The target was the CRISPR-associated endoribonuclease Cas2 from Anaerovibrio slackiae.

Target sequence: MKYLICYDVSSDKCRRRIAKYLESFAYRMQYSVFMAQCTSEQIEKVKNKLFCLGNGQADIILTIVPLCQSCEAKMWQFGKPMEVAPICVIA

Starting nanobody, numbered sequentially along the chain: QVQLQESGGGLVQAGGSLRLSCAVSGIAASDYAGYWYRQAPGKQRELVAIIRLNGSTRYADSAKGRFTISRDNTKNTVYLQMDNLKPEDTAVYYCNAYYDLDDYWGQGTQVTVSS

A model of the two together, with the target as the first chain:
Amino acid sequence: MKYLICYDVSSDKCRRRIAKYLESFAYRMQYSVFMAQCTSEQIEKVKNKLFCLGNGQADIILTIVPLCQSCEAKMWQFGKPMEVAPICVIA
Amino acid sequence: QVQLQESGGGLVQAGGSLRLSCAVSGIAASDYAGYWYRQAPGKQRELVAIIRLNGSTRYADSAKGRFTISRDNTKNTVYLQMDNLKPEDTAVYYCNAYYDLDDYWGQGTQVTVSS
């Protein structure tokens, strides 16, 4: 399943660490917005890693939105994203 | 311990090609995302290319269409094939492996493109 992953935090160091982690497996759509293709087991691992990276940051907000294919097709987007995530093919 | 060793840099004329290699030890080939960065004199280190855990790639705009990142899991080696080189590609190129929330860096290899 695809997931939108968004974060907001004031610390530049924390923000860079989160971005580096997400870049290793996900597609960066905006500076703090990523799209990832994950199984249910994989997304639970991602949540745990993001929590660890944000530890000690009182102002951090982490949001993960599961995105089914039909909902993804309805997504409205204006402008050019940094990356375009591959379209998932249903077998 | 994780170690990265770059090779393949050197002097090349504009329009030429080079292939950089980054031999990785201490982490399995399937466990890290591979990166190439470069730093020209007086400039900040910039991303060139990423090869992700799932094998997908991303390129900086300056590299698209000319550079190809790849990996050989058998040799645990990450490559950067650089074609149609330009003088502005002159920089120290760094290999980076991202594994388990940590960055591992090579020493860098100099690429110099003469006109």
């Amino acid at each position: 399943m695809k997931y939108l992953i968004c974060y907001d935090v004031s610390s530049d160091k924390c923000r860079r660490r989160i971005a580096k982690y997400l870049e290793s497996f996900a597609y960066r759509m905006q500076y703090s917005v990523f799209m990832a293709q994950c199984t249910s087991e994989q997304i639970e691992k991602v949540k745990n890693k993001l929590f660890c990276l944000g530890n000690g940051q009182a102002d951090i907000i982490l949001t993960i939105v599961p995105l089914c294919q039909s909902c993804e097709a309805k997504m409205w987007q204006f402008g050019k994203p940094m990356e375009v995530a591959p379209i998932c093919v249903i077998a | 311990q994780v170690q990265l060793q770059e090779s393949g840099g050197g002097l090349v004329q504009a329009g030429g090609s080079l292939r950089l290699s980054c031999a990785v030890s201490g982490i399995a080939a399937s466990d890290y995302a591979g990166y190439w960065y470069r730093q020209a004199p007086g400039k900040q280190r910039e991303l060139v290319a990423i090869i992700r855990l799932n094998g997908s790639t991303r390129y900086a705009d300056s590299a698209k269409g000319r550079f190809t990142i790849s990996r050989d899991n058998t040799k645990n080696t990450v490559y950067l094939q650089m074609d149609n080189l330009k003088p502005e590609d002159t920089a120290v190129y760094y290999c980076n492996a991202y594994y388990d929330l940590d960055d591992y860096w090579g020493q860098g290899t100099q690429v110099t493109v003469s006109s």

All structures and effects on binding were computed from a model of the interface, not measured.

Step 1 changed the binder's tyrosine 35 to glycine in CDR1 and asparagine 54 to aspartate in CDR2. Tyr35 had rested against target Lys20, while Asn54 had only grazed target Tyr27. Predicted binding was far weaker than for the starting design, which was retained. The variant could not be placed reliably on the target. Loss of the ring beside Lys20 was a plausible cause, although the added charge may have contributed.

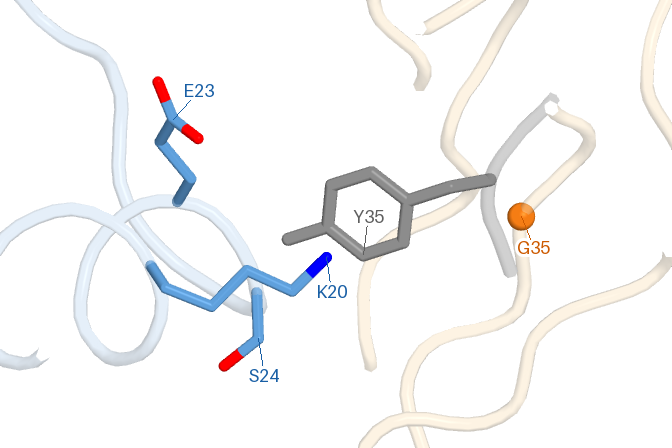
Tyrosine 35 to glycine, with the old side chain in gray, the new residue in orange and target Lys20, Glu23 and Ser24 in blue. The close-ups each come from a single predicted structure, whose polar contacts are dashed; a bond that most other predictions lack is treated as absent in the text.

Step 2 combined alanine 33 to leucine in CDR1 with tyrosine 98 to glutamine in CDR3. Ala33 had touched target Ser24, and Tyr98 had lain across Lys20, Tyr21 and Ser24 of the same helix. The calculation strongly disfavored the pair, and it was dropped. No dependable binding mode emerged. Leucine may have crowded the helix, or glutamine may have been a poor substitute for a broad aromatic face.

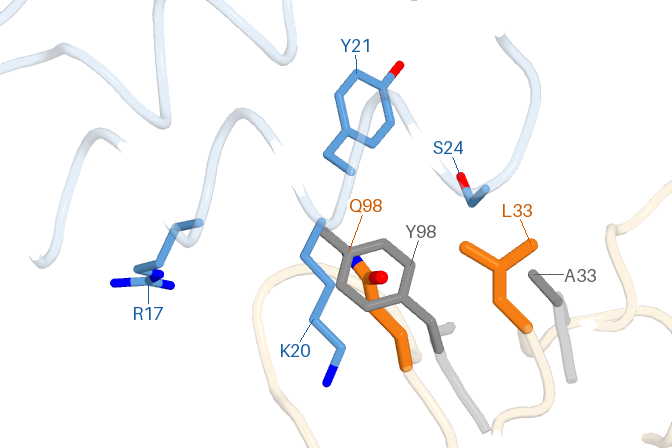
Tyrosine 98 to glutamine and alanine 33 to leucine, with target Arg17, Lys20, Tyr21 and Ser24.

In step 3, the edits were isoleucine 50 to proline in CDR2 and leucine 101 to isoleucine in CDR3. Ile50 had brushed target Glu23, and Leu101 had nestled against target Tyr21, Lys49 and Leu53. The variant underperformed in silico by a wide margin and was discarded, its contacts uncertain. Proline, which lacks a backbone amide hydrogen, may have disturbed the fold, and isoleucine's branching near the backbone may have altered the fit.

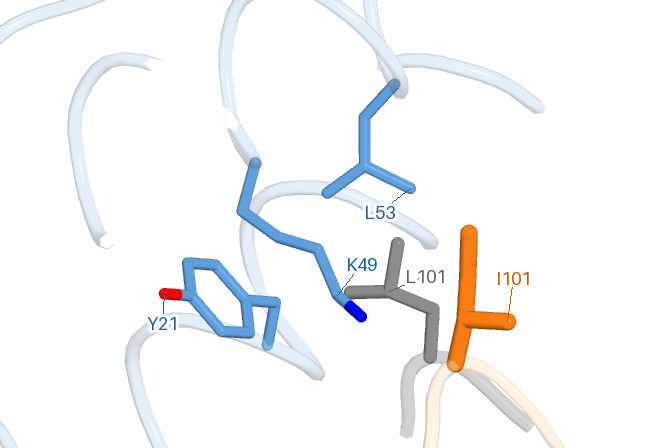
Leucine 101 to isoleucine, beside target Tyr21, Lys49 and Leu53.

Step 4 changed arginine 58 to asparagine in CDR2 and aspartate 103 to asparagine in CDR3. Arg58 had formed a salt bridge with target Glu23 and touched Glu83, while Asp103 had paired with target Lys20. Predicted affinity was lower, and neither edit was kept. The modelled complex was too uncertain to interpret, but each edit removed a charge that had complemented the target, a likely explanation.

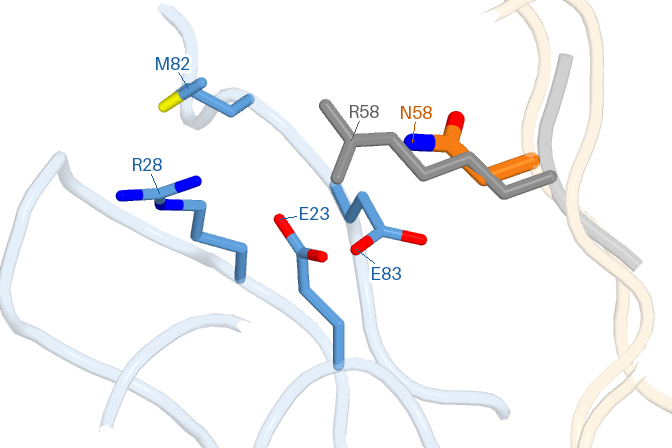
Arginine 58 to asparagine, with target Glu23, Arg28, Met82 and Glu83.

Step 5 paired leucine 53 to aspartate in CDR2 with leucine 101 to tryptophan. The binder's Leu53 had shared a backbone-to-backbone hydrogen bond with target Ser24, and Leu101 had contacted target Tyr21, Lys49 and Leu53. Predicted binding was much weaker, so the starting design stood. With no trustworthy placement, the cause remained open: tryptophan may have been too bulky, or aspartate unwelcome in a loop facing acidic target residues.

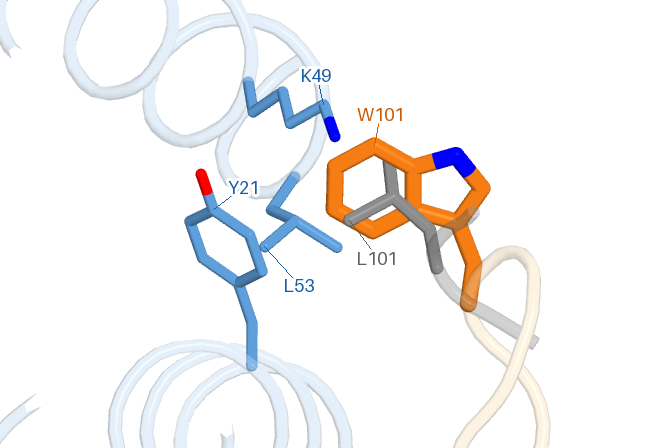
Leucine 101 to tryptophan, beside target Tyr21, Lys49 and Leu53.

Step 6 introduced arginine 52 to asparagine in CDR2 and leucine 101 to aspartate. Arg52 had hydrogen-bonded to the backbone of target Glu23 and Ala26, lain along Ser24 through Tyr27 and formed a salt bridge with Glu83. Leu101 had occupied the patch around target Tyr21. The combination was heavily disfavored by the calculation and was set aside. New contacts could not be assigned. Asparagine probably lacked the reach and charge to replace arginine, and aspartate seemed ill suited to a largely nonpolar contact.

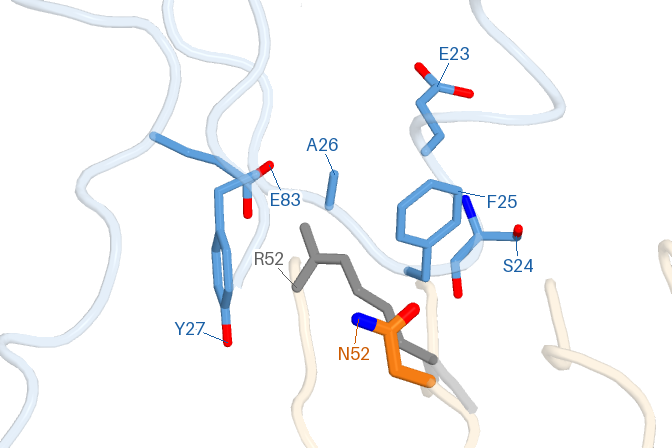
Arginine 52 to asparagine, overlaid on the earlier design's pose, with target Glu23 through Tyr27 and Glu83.

Step 7 tested serine 56 to asparagine in CDR2 together with leucine 101 to isoleucine. Ser56 had hydrogen-bonded to target Tyr27, and Leu101 had sat against target Tyr21, Lys49 and Leu53. This variant underperformed in silico and was not carried forward. Its position on the target was unresolved. The isoleucine shared with step 3 suggested that shape mattered at position 101, but that edit was never tested alone.

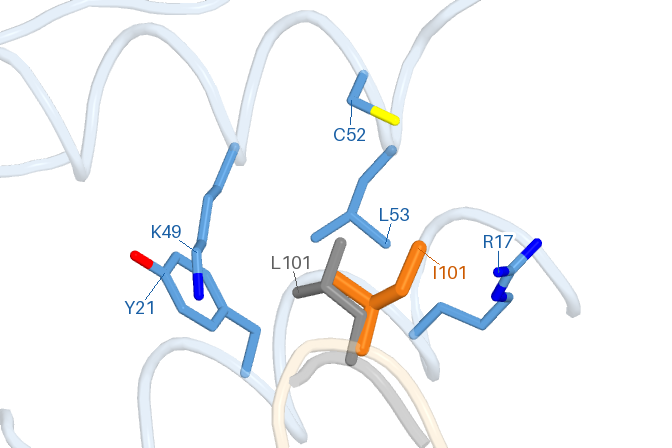
Leucine 101 to isoleucine, with target Arg17, Tyr21, Lys49, Cys52 and Leu53.

Step 8 changed asparagine 96 to leucine and aspartate 103 to tyrosine, both in CDR3. The old residues had engaged target Lys20, Asn96 through a hydrogen bond and Asp103 through a salt bridge. Predicted affinity was far lower, and the edits were dropped. No reliable complex was obtained. Presumably the lysine's charged tip became costly to bury without these polar partners.

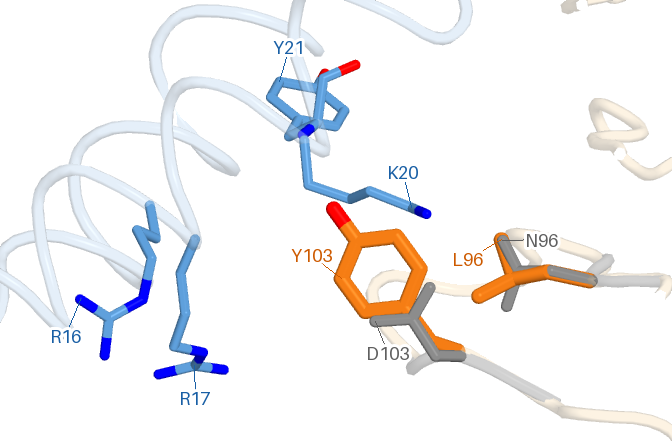
Aspartate 103 to tyrosine and asparagine 96 to leucine, overlaid on the earlier design's pose, with target Arg16, Arg17, Lys20 and Tyr21.

In step 9, the edits were tyrosine 35 to tryptophan and isoleucine 50 to valine. Tyr35 had leaned on target Lys20, and Ile50 had made marginal contact with target Glu23. Predicted binding was essentially unchanged, and the starting sequence remained the best design so far. Trp35 reached both Lys20 and Glu23, Val50 still only skimmed Glu23, and the hydrogen bond from binder Ser56 to target Tyr27 disappeared. A larger ring thus appeared tolerable, with gains and losses perhaps cancelling.

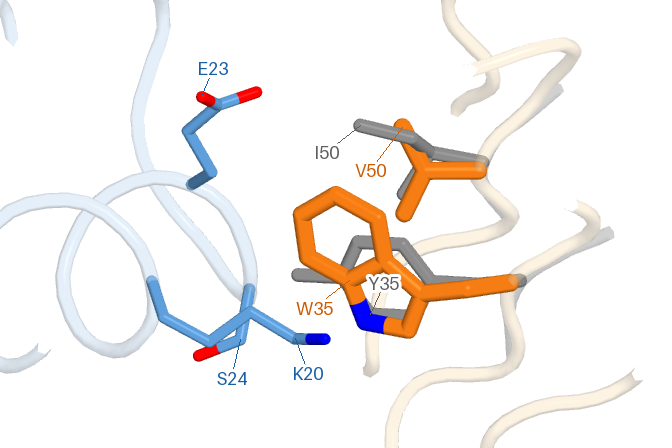
Tyrosine 35 to tryptophan and isoleucine 50 to valine, with target Lys20, Glu23 and Ser24.

Step 10 combined arginine 52 to methionine with serine 56 to proline. Arg52 had linked the target's backbone at Glu23 and Ala26 with its Glu83, and Ser56 had hydrogen-bonded to target Tyr27. The variant greatly underperformed in silico and was rejected. Its contacts could not be read with confidence. Methionine is long but offers no charge or side-chain hydrogen bond donor, which may explain the result, as might backbone strain from proline.

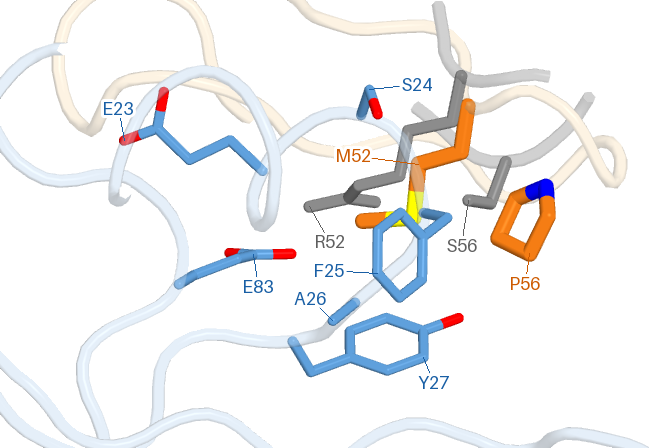
Arginine 52 to methionine and serine 56 to proline, with target Glu23 through Tyr27 and Glu83.

Step 11 changed arginine 52 to lysine and arginine 58 to lysine. Arg52 had bonded to the target's backbone and paired with its Glu83, while Arg58 had paired with target Glu23. Predicted affinity was higher, and this became the best design so far. Lys52 kept the hydrogen bonds to the Glu23 and Ala26 backbone, the Glu83 salt bridge and the contacts with Ser24 and Tyr27, but no longer lay against target Phe25 or Ala26. Lys58 reproduced the contacts of Arg58. The slimmer lysines may have delivered the same charges with an easier fit, though no new contact explained the gain.

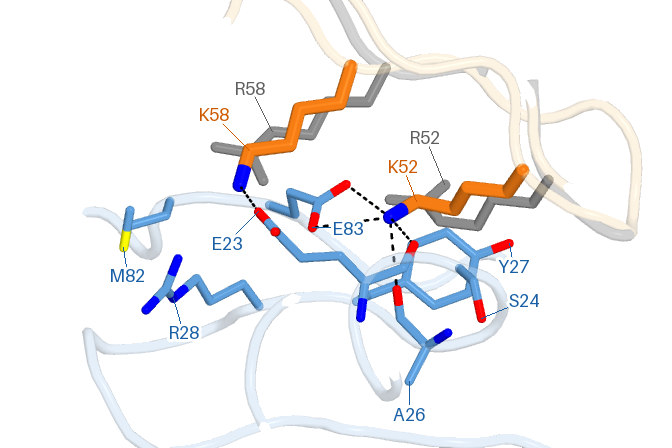
Arginine 52 to lysine and arginine 58 to lysine, with target residues including Glu23, Ala26, Tyr27 and Glu83.

Step 12 applied lysine 52 to aspartate and tyrosine 98 to phenylalanine to that design. Lys52 had engaged the target's backbone and Glu83, and Tyr98 had covered target Lys20, Tyr21 and Ser24. Predicted binding was far weaker, and both edits were discarded. No credible binding mode was found. Repulsion between aspartate and target Glu23 and Glu83 was the likelier cause, but loss of the tyrosine hydroxyl could not be excluded.

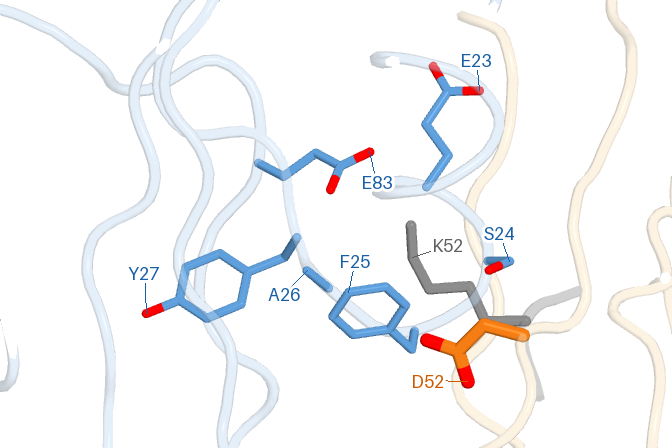
Lysine 52 to aspartate, with target Glu23 through Tyr27 and Glu83.

Step 13 paired leucine 53 to phenylalanine with leucine 101 to arginine. Binder Leu53 had made its backbone hydrogen bond to target Ser24, and Leu101 had met target Tyr21, Lys49 and Leu53. The calculation strongly disfavored the variant, which was not kept. Its placement was uncertain. Arginine would have brought positive charge close to target Lys49, and the ring at binder position 53 may also have fitted poorly.

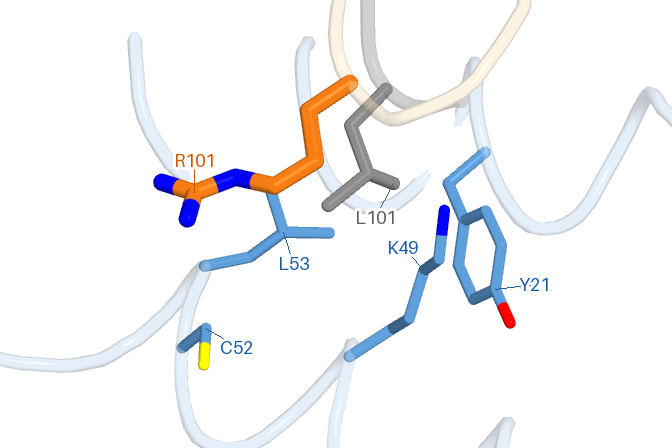
Leucine 101 to arginine, with target Tyr21, Lys49, Cys52 and Leu53.

Step 14 changed tyrosine 35 to phenylalanine and serine 56 to isoleucine. In the best design so far, Tyr35 had touched target Lys20 and hydrogen-bonded to its backbone, while Ser56 had touched and hydrogen-bonded to target Tyr27. The variant outperformed that design in silico, and both edits were carried forward. Phe35 contacted target Lys20 and Glu23, Ile56 lay against Tyr27, and binder Lys52 gained a salt bridge with Glu23. Nonpolar packing and the added charge pair apparently outweighed the lost hydrogen bonds, though neither edit could be credited alone.

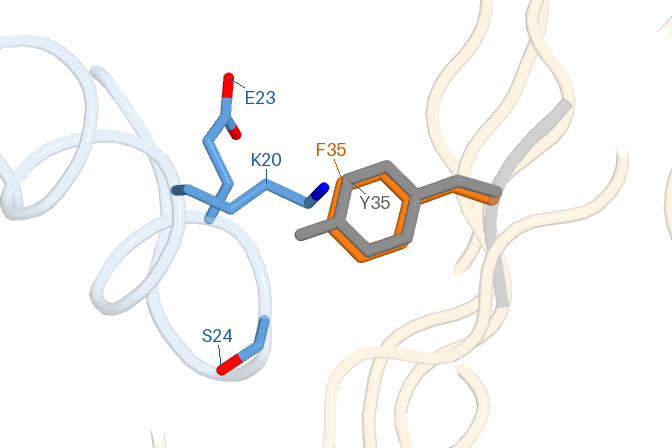
Tyrosine 35 to phenylalanine, with target Lys20, Glu23 and Ser24.

Step 15 introduced alanine 28 to serine in CDR1 and threonine 57 to proline in CDR2. Neither old residue had made consistent contact with the target. The calculation favored the pair, and the variant became the best design so far. The new residues likewise made no lasting contact, and binder Phe35 lost its packing against target Glu23, so the contacts did not explain the result. Proline may have stiffened the backbone between binder Ile56 and Lys58, but this remained conjecture.

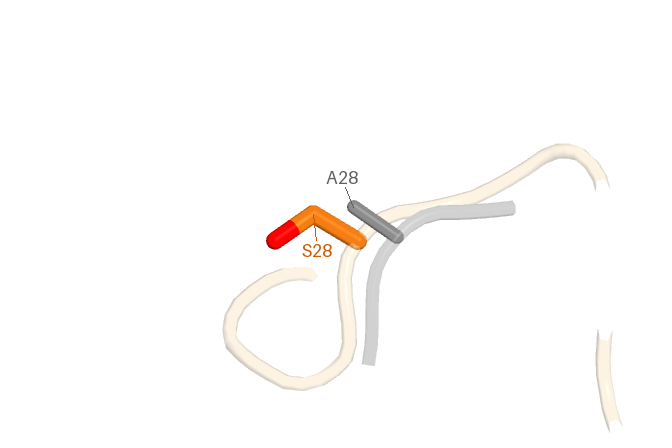
Alanine 28 to serine, with no target residue near enough to be drawn.

In step 16, the edits were leucine 53 to histidine and isoleucine 56 to leucine. Binder Leu53 had bonded through its backbone to target Ser24, and Ile56 had rested on target Tyr27. Predicted affinity was lower, and the edits were dropped. His53 preserved the backbone bond and added packing against Ser24, whereas Leu56 touched target Pro86 instead of Tyr27. Leaving the aromatic ring may have been costly, although histidine could also have been responsible.

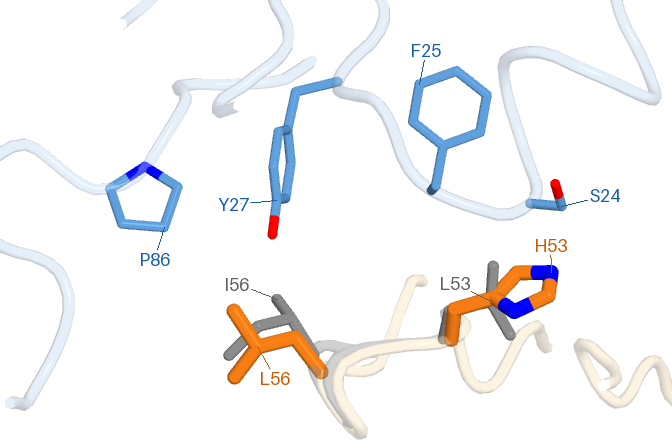
Leucine 53 to histidine and isoleucine 56 to leucine, with target Ser24, Phe25, Tyr27 and Pro86.

Step 17 repeated lysine 52 to aspartate and tyrosine 98 to phenylalanine, now on the design from step 15. Lys52 had formed salt bridges with both target Glu23 and Glu83 alongside its bonds to the target's backbone, and Tyr98 had spanned target Lys20, Tyr21 and Ser24. The variant underperformed sharply in silico and was discarded. It could not be positioned reliably, and charge reversal beside the glutamates was again the most plausible reason.

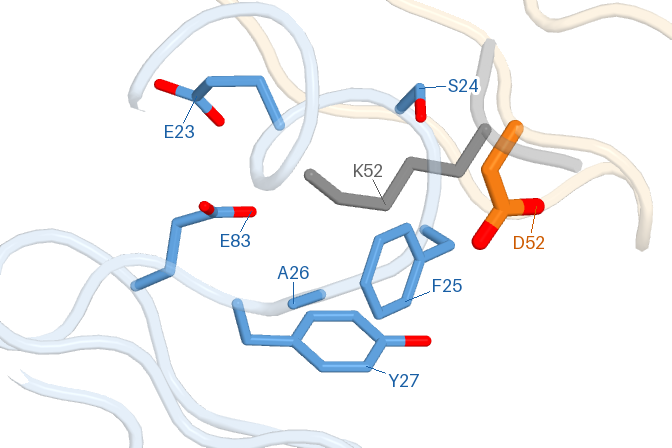
Lysine 52 to aspartate, overlaid on the earlier design's pose, with target Glu23 through Tyr27 and Glu83.

The best design overall came from step 15 and carried Ser28, Phe35, Lys52, Ile56, Pro57 and Lys58. Its predicted binding was far stronger than that of the starting nanobody, and its interface was modelled with moderate confidence.

Final sequence: QVQLQESGGGLVQAGGSLRLSCAVSGISASDYAGFWYRQAPGKQRELVAIIKLNGIPKYADSAKGRFTISRDNTKNTVYLQMDNLKPEDTAVYYCNAYYDLDDYWGQGTQVTVSS

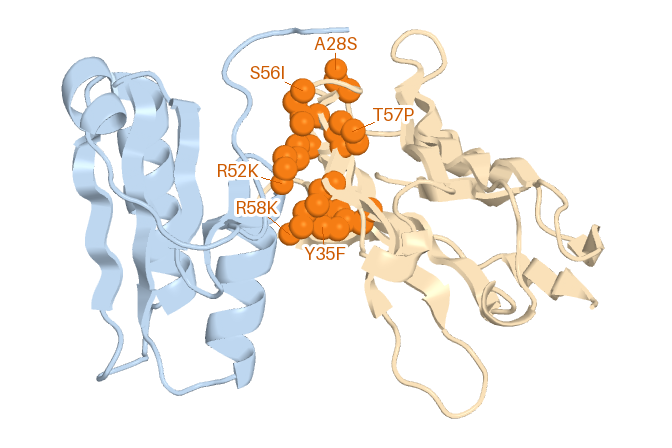
The whole final complex, with the target in pale blue, the binder in pale orange and side chains that differ from the start as orange spheres.

Taken together, the predictions favored positive charge at binder positions 52 and 58, facing target Glu23 and Glu83, with a pair of lysines preferred to a pair of arginines. Position 52 also donated hydrogen bonds to the target's backbone. Around target Lys20, the favored designs kept polar partners at framework Tyr37 and at Asn96 and Asp103, flanked by Tyr98 and an aromatic ring at position 35. Phenylalanine there was favored in combination with isoleucine at position 56, which lay against target Tyr27. These designs also retained the small Ala33 and the backbone bond of binder Leu53 at target Ser24, Asp100 opposite target Lys49, and Leu101 against target Tyr21, Lys49 and Leu53. Ser28 and Pro57 were favored jointly, without steady contacts.

The predictions disfavored variants that neutralized or reversed the charge at position 52, removed the charges at 58 and 103, stripped away the partners of target Lys20, or replaced binder Leu53, Tyr98 or Leu101, even with similar residues. Because every step changed two residues, these preferences were firmer for the combinations than for any single position.